A protein surface that mixes grease with charge asks two things of a binder: it has to cover the nonpolar atoms snugly, and it has to leave the polar ones with either water or a suitable partner. The site considered here, on a bacterial kinase, is such a surface. One stretch presents proline, valine, alanine and tyrosine among polar neighbors, while another carries lysine, threonine, arginine and asparagine.

The target sequence, which may be one domain of the kinase: MEAILFIGLPASGKSSFYKERFFNTHLRISLDLLKTRNRERQILNACLATDQRVVIDNTSPTRQQRGTLIEAIRAARVRYQIVGYYFQSQVNDCLRRNLERAERVPDVAIYSAAKQLELPTWEEGFDQLFYVRMHEGKFVVEEWRDEI

The starting design, a helical minibinder of 69 residues: HRTRAEEEALARRKIRRAKRLLRESTDERDRADLEWLIRKLEDGINNGTPLSVTLEFLEMIEAKIEAAR

A model of the two together, with the target as the first chain:
């Protein structure tokens, strides 16, 4: 089983990457759609209880917030591979992309997330980590390196 | 250094003030910022997540709105 955590600012490309790579294979758990952490946790637990492949698409920028999700996944009845995708999170690019989105967030959501954002570390319990950036309208995915 | 209980009490007072400003505001950007910040504080209180960054941004937005009066 595979559980994927997206990490990055609003408008960093997370939802588009999900559509391109995971739409047909993984259920999407979106905090923006669910509105509350309580609902996010209830849906995650239902997915884990039914052995679903999942993508957690939210703005949990801190290691502590991600740690709560990773802990829940590790407690699942089957073993999950926990995969992190860190999206290049340049504030000005995210602000610009947000203006182009049909469903925009307030700018304060981007600034707030940027202030809190912590790079992923292997010590959080990821089995795999990737770095994602956009180049000429395409996603470029690289294996995580500590010096990024 | 505030305790969590003191931080939640501050957050509840700030939510009340922010809701008054929301009712009075006609600027759509200010309204969107206030609504988002209120929701984040309420969610943080209910789920025990950190409040300090959201409080900081709420204070900045409130000061902006009050300066424009």

Every structure and every effect on binding described here is a prediction model's educated guess, and none is a measurement. A script picks the mutations and applies them to the best design so far, the incumbent.

At the start, the binder's second helix lays A32, D33, W36 and L37 against the target's P106, V108, A109 and S112, and holds K40 near the target's R37. Its third helix contributes V53, F57 and E56, the last in a salt bridge with the target's K115.

In the F57->H design, predicted recognition of the target is far poorer than in the incumbent. The phenylalanine rests against the target's V108, Y111, S112 and K115, whereas with histidine the binder cannot be placed reliably. A smaller, more polar ring probably covers this patch poorly.

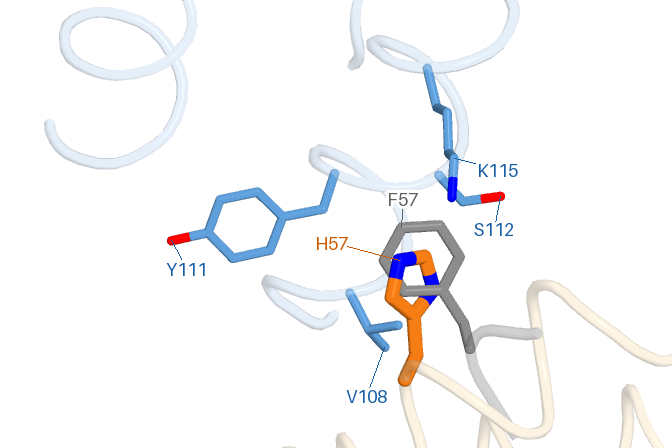
F57->H beside the target's V108, Y111, S112 and K115, with the old side chain in gray, the new one in orange and target residues in blue. Only one of the repeated predictions is pictured each time, with dashes for its possible hydrogen bonds; the text goes by what most predictions agree on, which may be fewer bonds.

The binder bearing F57->S is expected to engage the target far less tightly than the incumbent does. Serine removes the ring that made those contacts, and no dependable binding geometry emerges. The lost nonpolar surface is the likely cause.

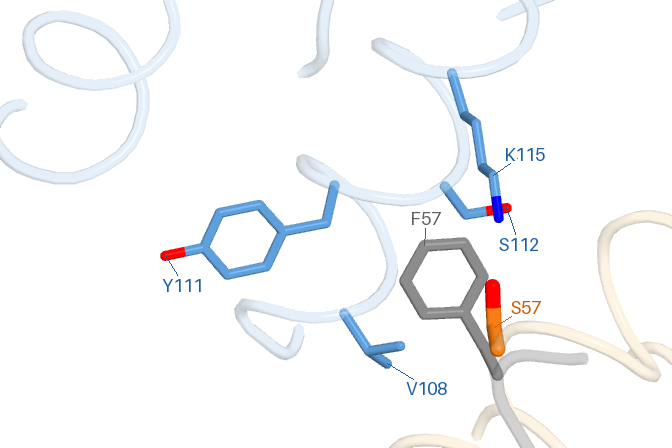
F57->S with the target's V108, Y111, S112 and K115.

L37->E, R39->P and D43->F together: a much worse binder, by prediction. In the incumbent, L37 leans on the target's V108, R39 grazes its K35, and D43 grazes its T36 and R37. The new design's position is uncertain. A charge beside valine and a proline within a helix are both suspect, but the blame cannot be divided.

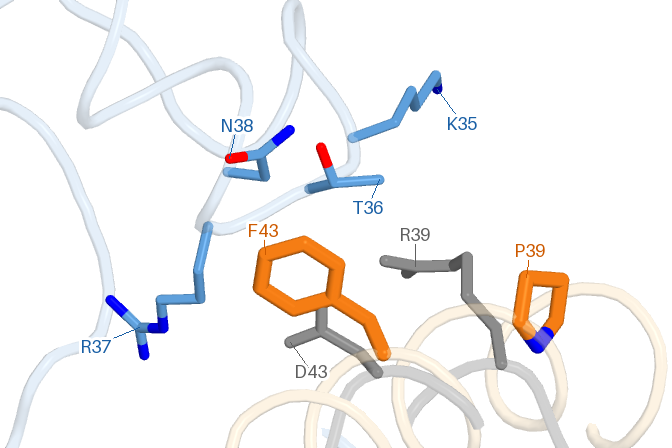
D43->F and R39->P, overlaid on the incumbent's pose, near the target's K35, T36, R37 and N38.

Adding L37->V to the binder should make predicted binding far weaker. Leucine reaches the target's V108, while the valine design finds no convincing fit. Valine is still nonpolar, so its shorter reach or its lower liking for helices may be the trouble.

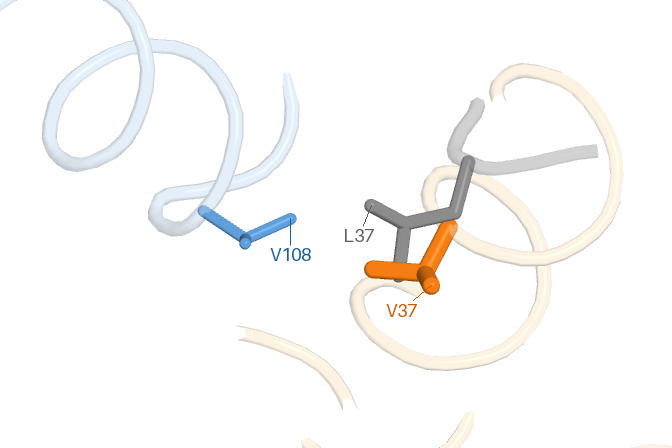
L37->V next to the target's V108.

Modelling D33->I against the target places it far below the incumbent. The aspartate also touches the target's V108, so a greasy replacement might seem natural, yet the complex becomes ill defined. Isoleucine branches close to the backbone and may crowd this spot or strain the helix.

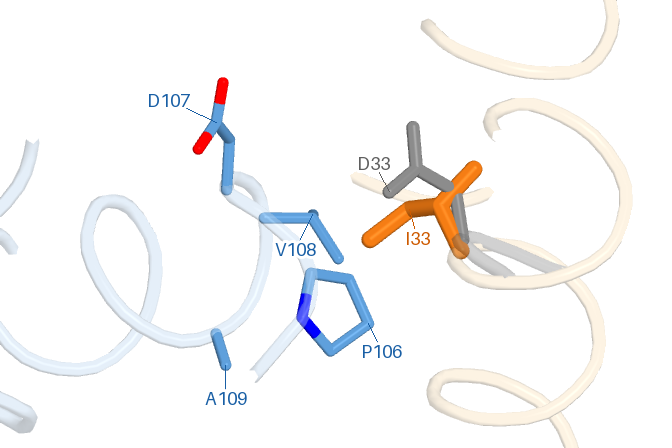
D33->I, overlaid on the incumbent's pose, with the target's P106, D107, V108 and A109.

If V53->L goes ahead, the incumbent is expected to remain the better binder. Leucine meets the target's K115 and Q116 just as valine does, but the binder's E56 loses its salt bridge to K115. The binder's K40 also leaves the like charge of the target's R37. The longer side chain may nudge the interface, costing more than that relief returns.

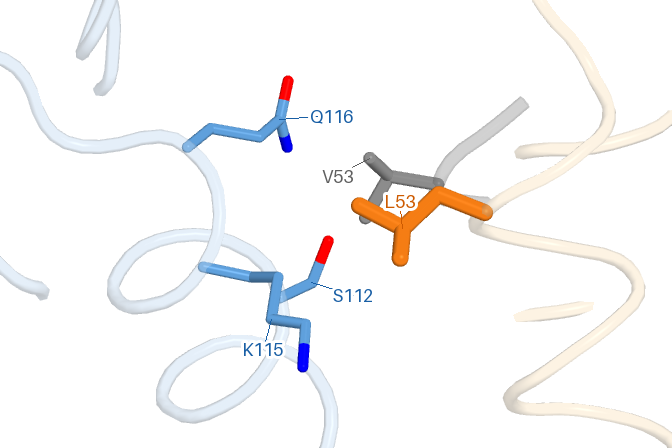
V53->L with the target's S112, K115 and Q116.

In the V53->R design, computed recognition is far poorer than in the incumbent, and the binder has no clear resting place. A long, positive side chain replaces a compact one beside the target's K115, so both repulsion and bulk are plausible causes.

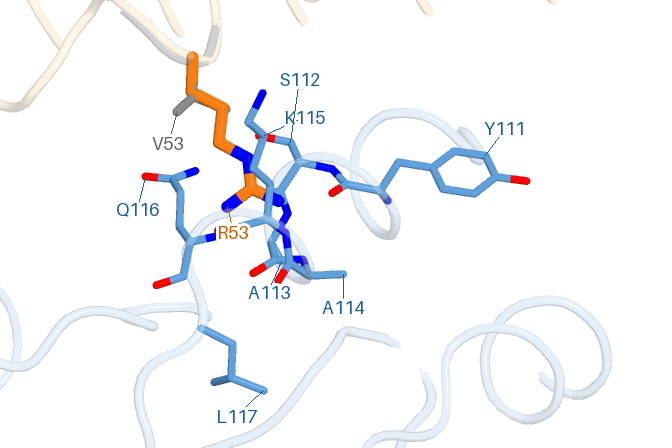
V53->R, overlaid on the incumbent's pose, along the target's Y111 through L117.

The binder bearing D33->V, D43->W and F57->W is predicted to engage the target far less tightly than the incumbent does. Two contacts with the target's V108 change at once, along with a glancing one near its T36 and R37. The resulting complex is too uncertain to single out a culprit.

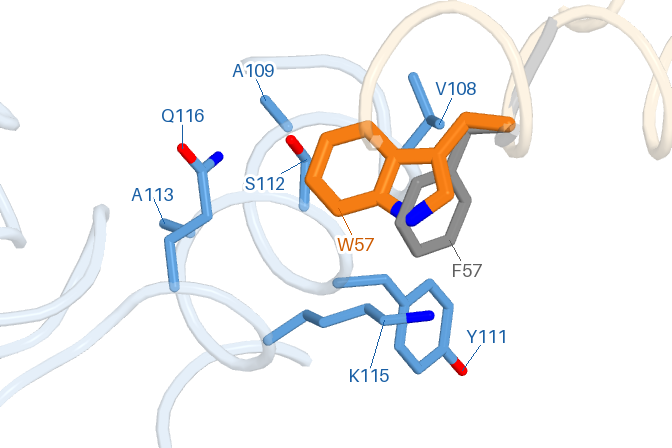
F57->W from the triple mutant, overlaid on the incumbent's pose, with target residues including V108, Y111, S112 and K115.

W36->Y: about the same predicted binding, so the incumbent stays. Tyrosine keeps tryptophan's contacts with the target's P106, V108 and A109 and gives up the one with S112. Either aromatic ring appears to cover enough of this surface.

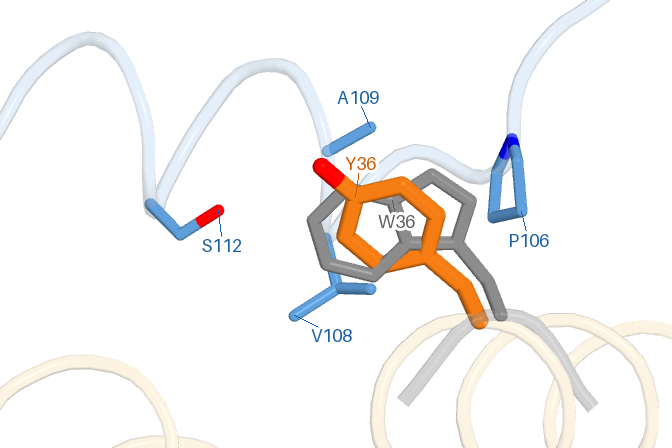
W36->Y with the target's P106, V108, A109 and S112.

Adding F57->W alone is expected to make binding weaker. Phenylalanine's seat among the target's V108, Y111, S112 and K115 gives way to an unresolved arrangement. The penalty is milder than for histidine or serine, which suggests that nonpolar character counts but that shape matters too.

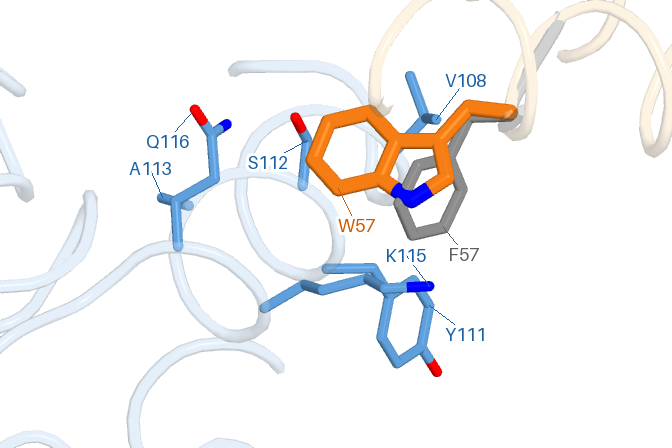
F57->W alone, overlaid on the incumbent's pose, with target residues including V108, Y111, S112 and K115.

Modelling R39->E, V53->W and F57->L together places the design below the incumbent. Glutamate could in principle suit the target's nearby K35, but the other mutations reshape two side chains that rest on its K115. With no trustworthy structure, their separate effects stay unknown.

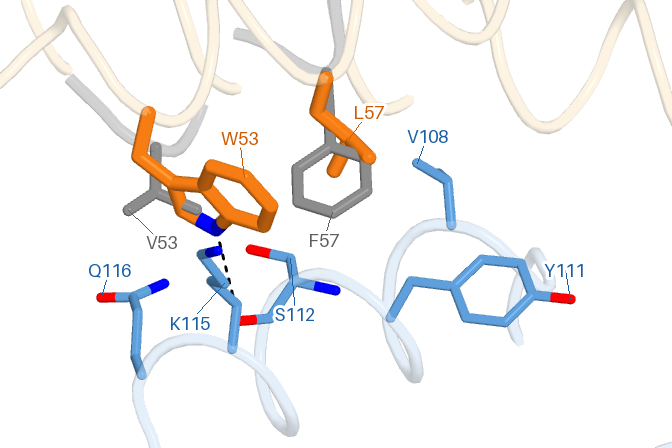
F57->L and V53->W with the target's V108, Y111, S112, K115 and Q116.

If D33->P goes ahead, the incumbent will be the better binder by a wide predicted margin. Aspartate's contact with the target's V108 has no reliably modelled successor. Proline lacks a backbone amide hydrogen and may distort the second helix.

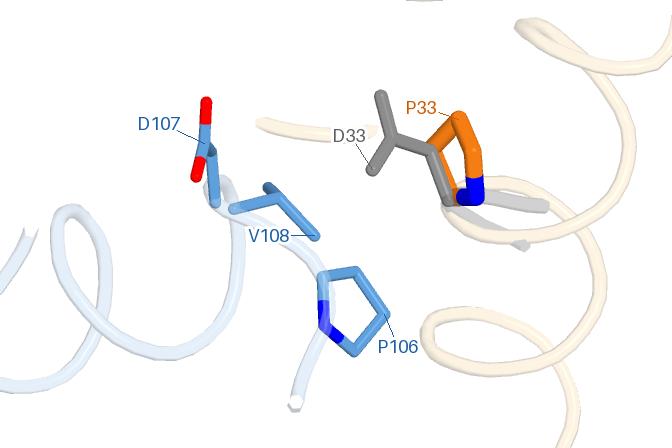
D33->P, overlaid on the incumbent's pose, near the target's P106, D107 and V108.

In the V53->Q design, predicted recognition is poorer than in the incumbent, and the binder's placement is doubtful. Valine probably rests on the carbon stems of the target's K115 and Q116, a job less suited to a flexible, polar amide.

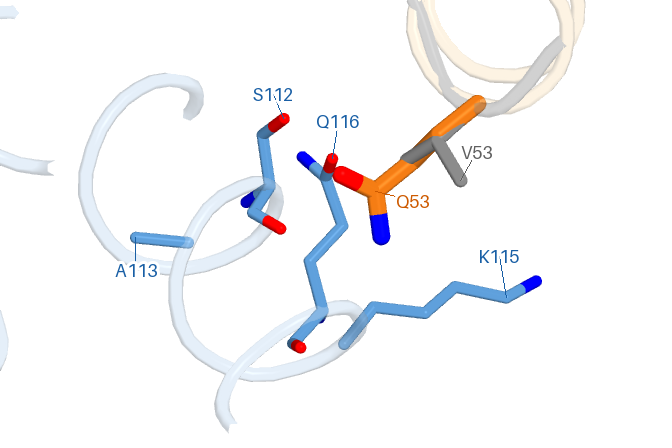
V53->Q, overlaid on the incumbent's pose, with the target's S112, A113, K115 and Q116.

The binder bearing V53->E is computed to engage the target far less tightly than the incumbent does. One might hope for a salt bridge to the target's K115, but no well-defined complex appears. Since both charges fare badly here, compact nonpolar packing seems to be what this position supplies.

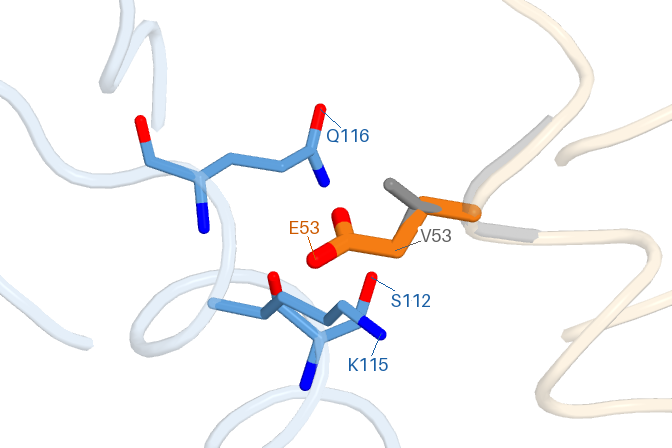
V53->E, overlaid on the incumbent's pose, with the target's S112, K115 and Q116.

D33->A: a better predicted binder, and the new incumbent. Where aspartate pressed on the target's V108, alanine only brushes P106 and V108, and the binder's A32 loses its contact with P106. The contacts alone do not explain the gain. Perhaps alanine removes a charge from nonpolar surroundings while favoring the helix, without the awkward shape of isoleucine, valine or proline.

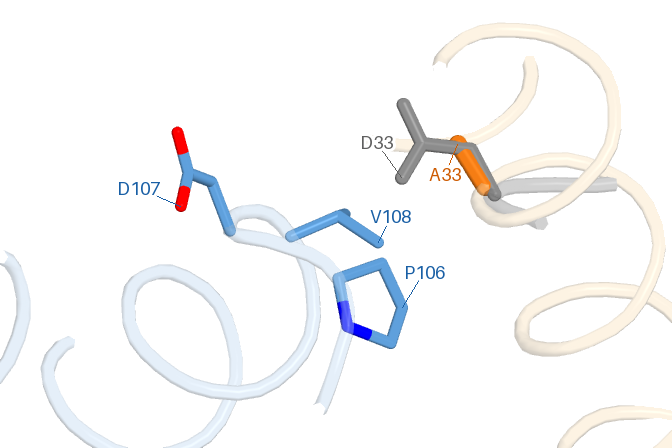
D33->A near the target's P106, D107 and V108.

Adding N47->D to this incumbent should make modelled binding tighter. Asparagine only skims the target's R37 and N38, whereas aspartate lies against R37 and forms a salt bridge with it. The two side chains are almost the same size, so charge is the likely reason. The mutation is carried forward with D33->A.

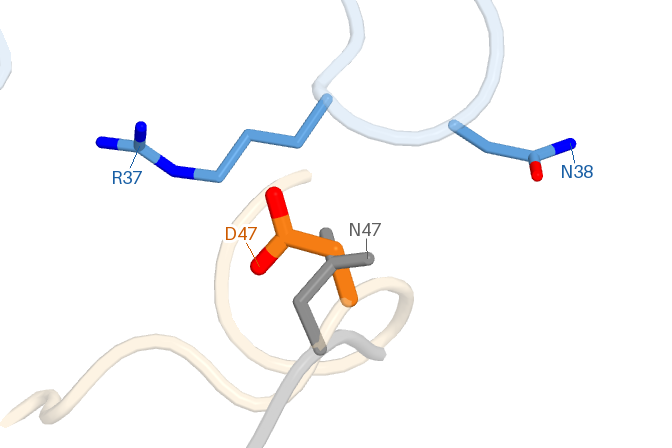
N47->D with the target's R37 and N38.

Modelling F57->Q against the target places it far below the incumbent. Glutamine still touches the target's V108 and S112, and even hydrogen bonds to S112, but it loses Y111 and K115. The binder's D47 also stops packing against the target's R37. A hydrogen bond seems poor payment for the ring, and F57 stays.

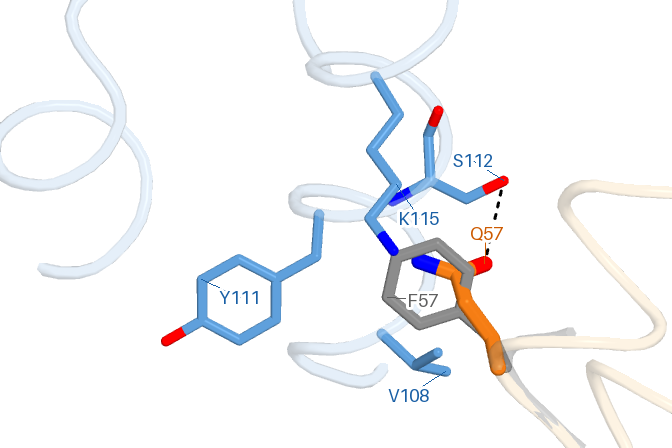
F57->Q with the target's V108, Y111, S112 and K115.

If R16->A, K40->E and N46->E go ahead, the incumbent is predicted to be outperformed, so all three are kept. At position 40, a like charge beside the target's R37 becomes a salt bridge. E46 reaches the target's N38, where asparagine had no lasting contact, and position 16 has no steady contact before or after. The binder's D43 now settles against the target's T36 and R37 and hydrogen bonds to the R37 backbone, while W36 loses its packing on the target's V108, and D47 its packing on R37. The charge reversal is an appealing explanation, but no design tests it alone.

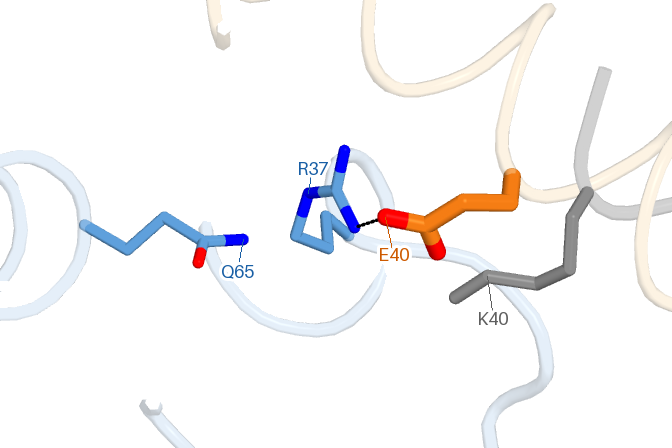
K40->E with the target's R37 and Q65.

That design is the best overall. It carries R16->A, D33->A, K40->E, N46->E and N47->D, has a confidently modelled interface, and is predicted to bind far better than the start.

Its sequence: HRTRAEEEALARRKIARAKRLLRESTDERDRAALEWLIRELEDGIEDGTPLSVTLEFLEMIEAKIEAAR

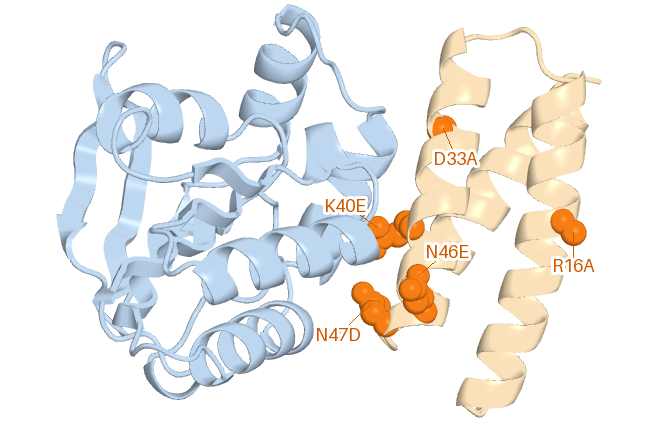
The final complex, with the target in pale blue, the binder in pale orange and side chains that differ from the start as orange spheres.

For this target, the predictions favor fitted nonpolar packing on one side of the site. The binder's F57 covers the target's V108, Y111 and S112, and no tested replacement matches it. Binder position 36 does well with tryptophan or tyrosine over the target's P106 and A109, position 37 with leucine against V108, and position 53 with compact valine against K115 and Q116, alongside the salt bridge from the binder's E56. Position 33 does best with a small alanine.

On the other side, they favor acidic residues around the target's R37, which pairs with the binder's E40, D43 and D47, although only D47 is shown to help by itself. Nearby, the binder's E46 meets the target's N38, and its loop residues G48 and T49 hydrogen bond to the target's Q64 and R37, respectively. The predictions argue against polar side chains at binder position 57, longer or charged ones at 53, shortening leucine to valine at 37, and isoleucine or proline at 33.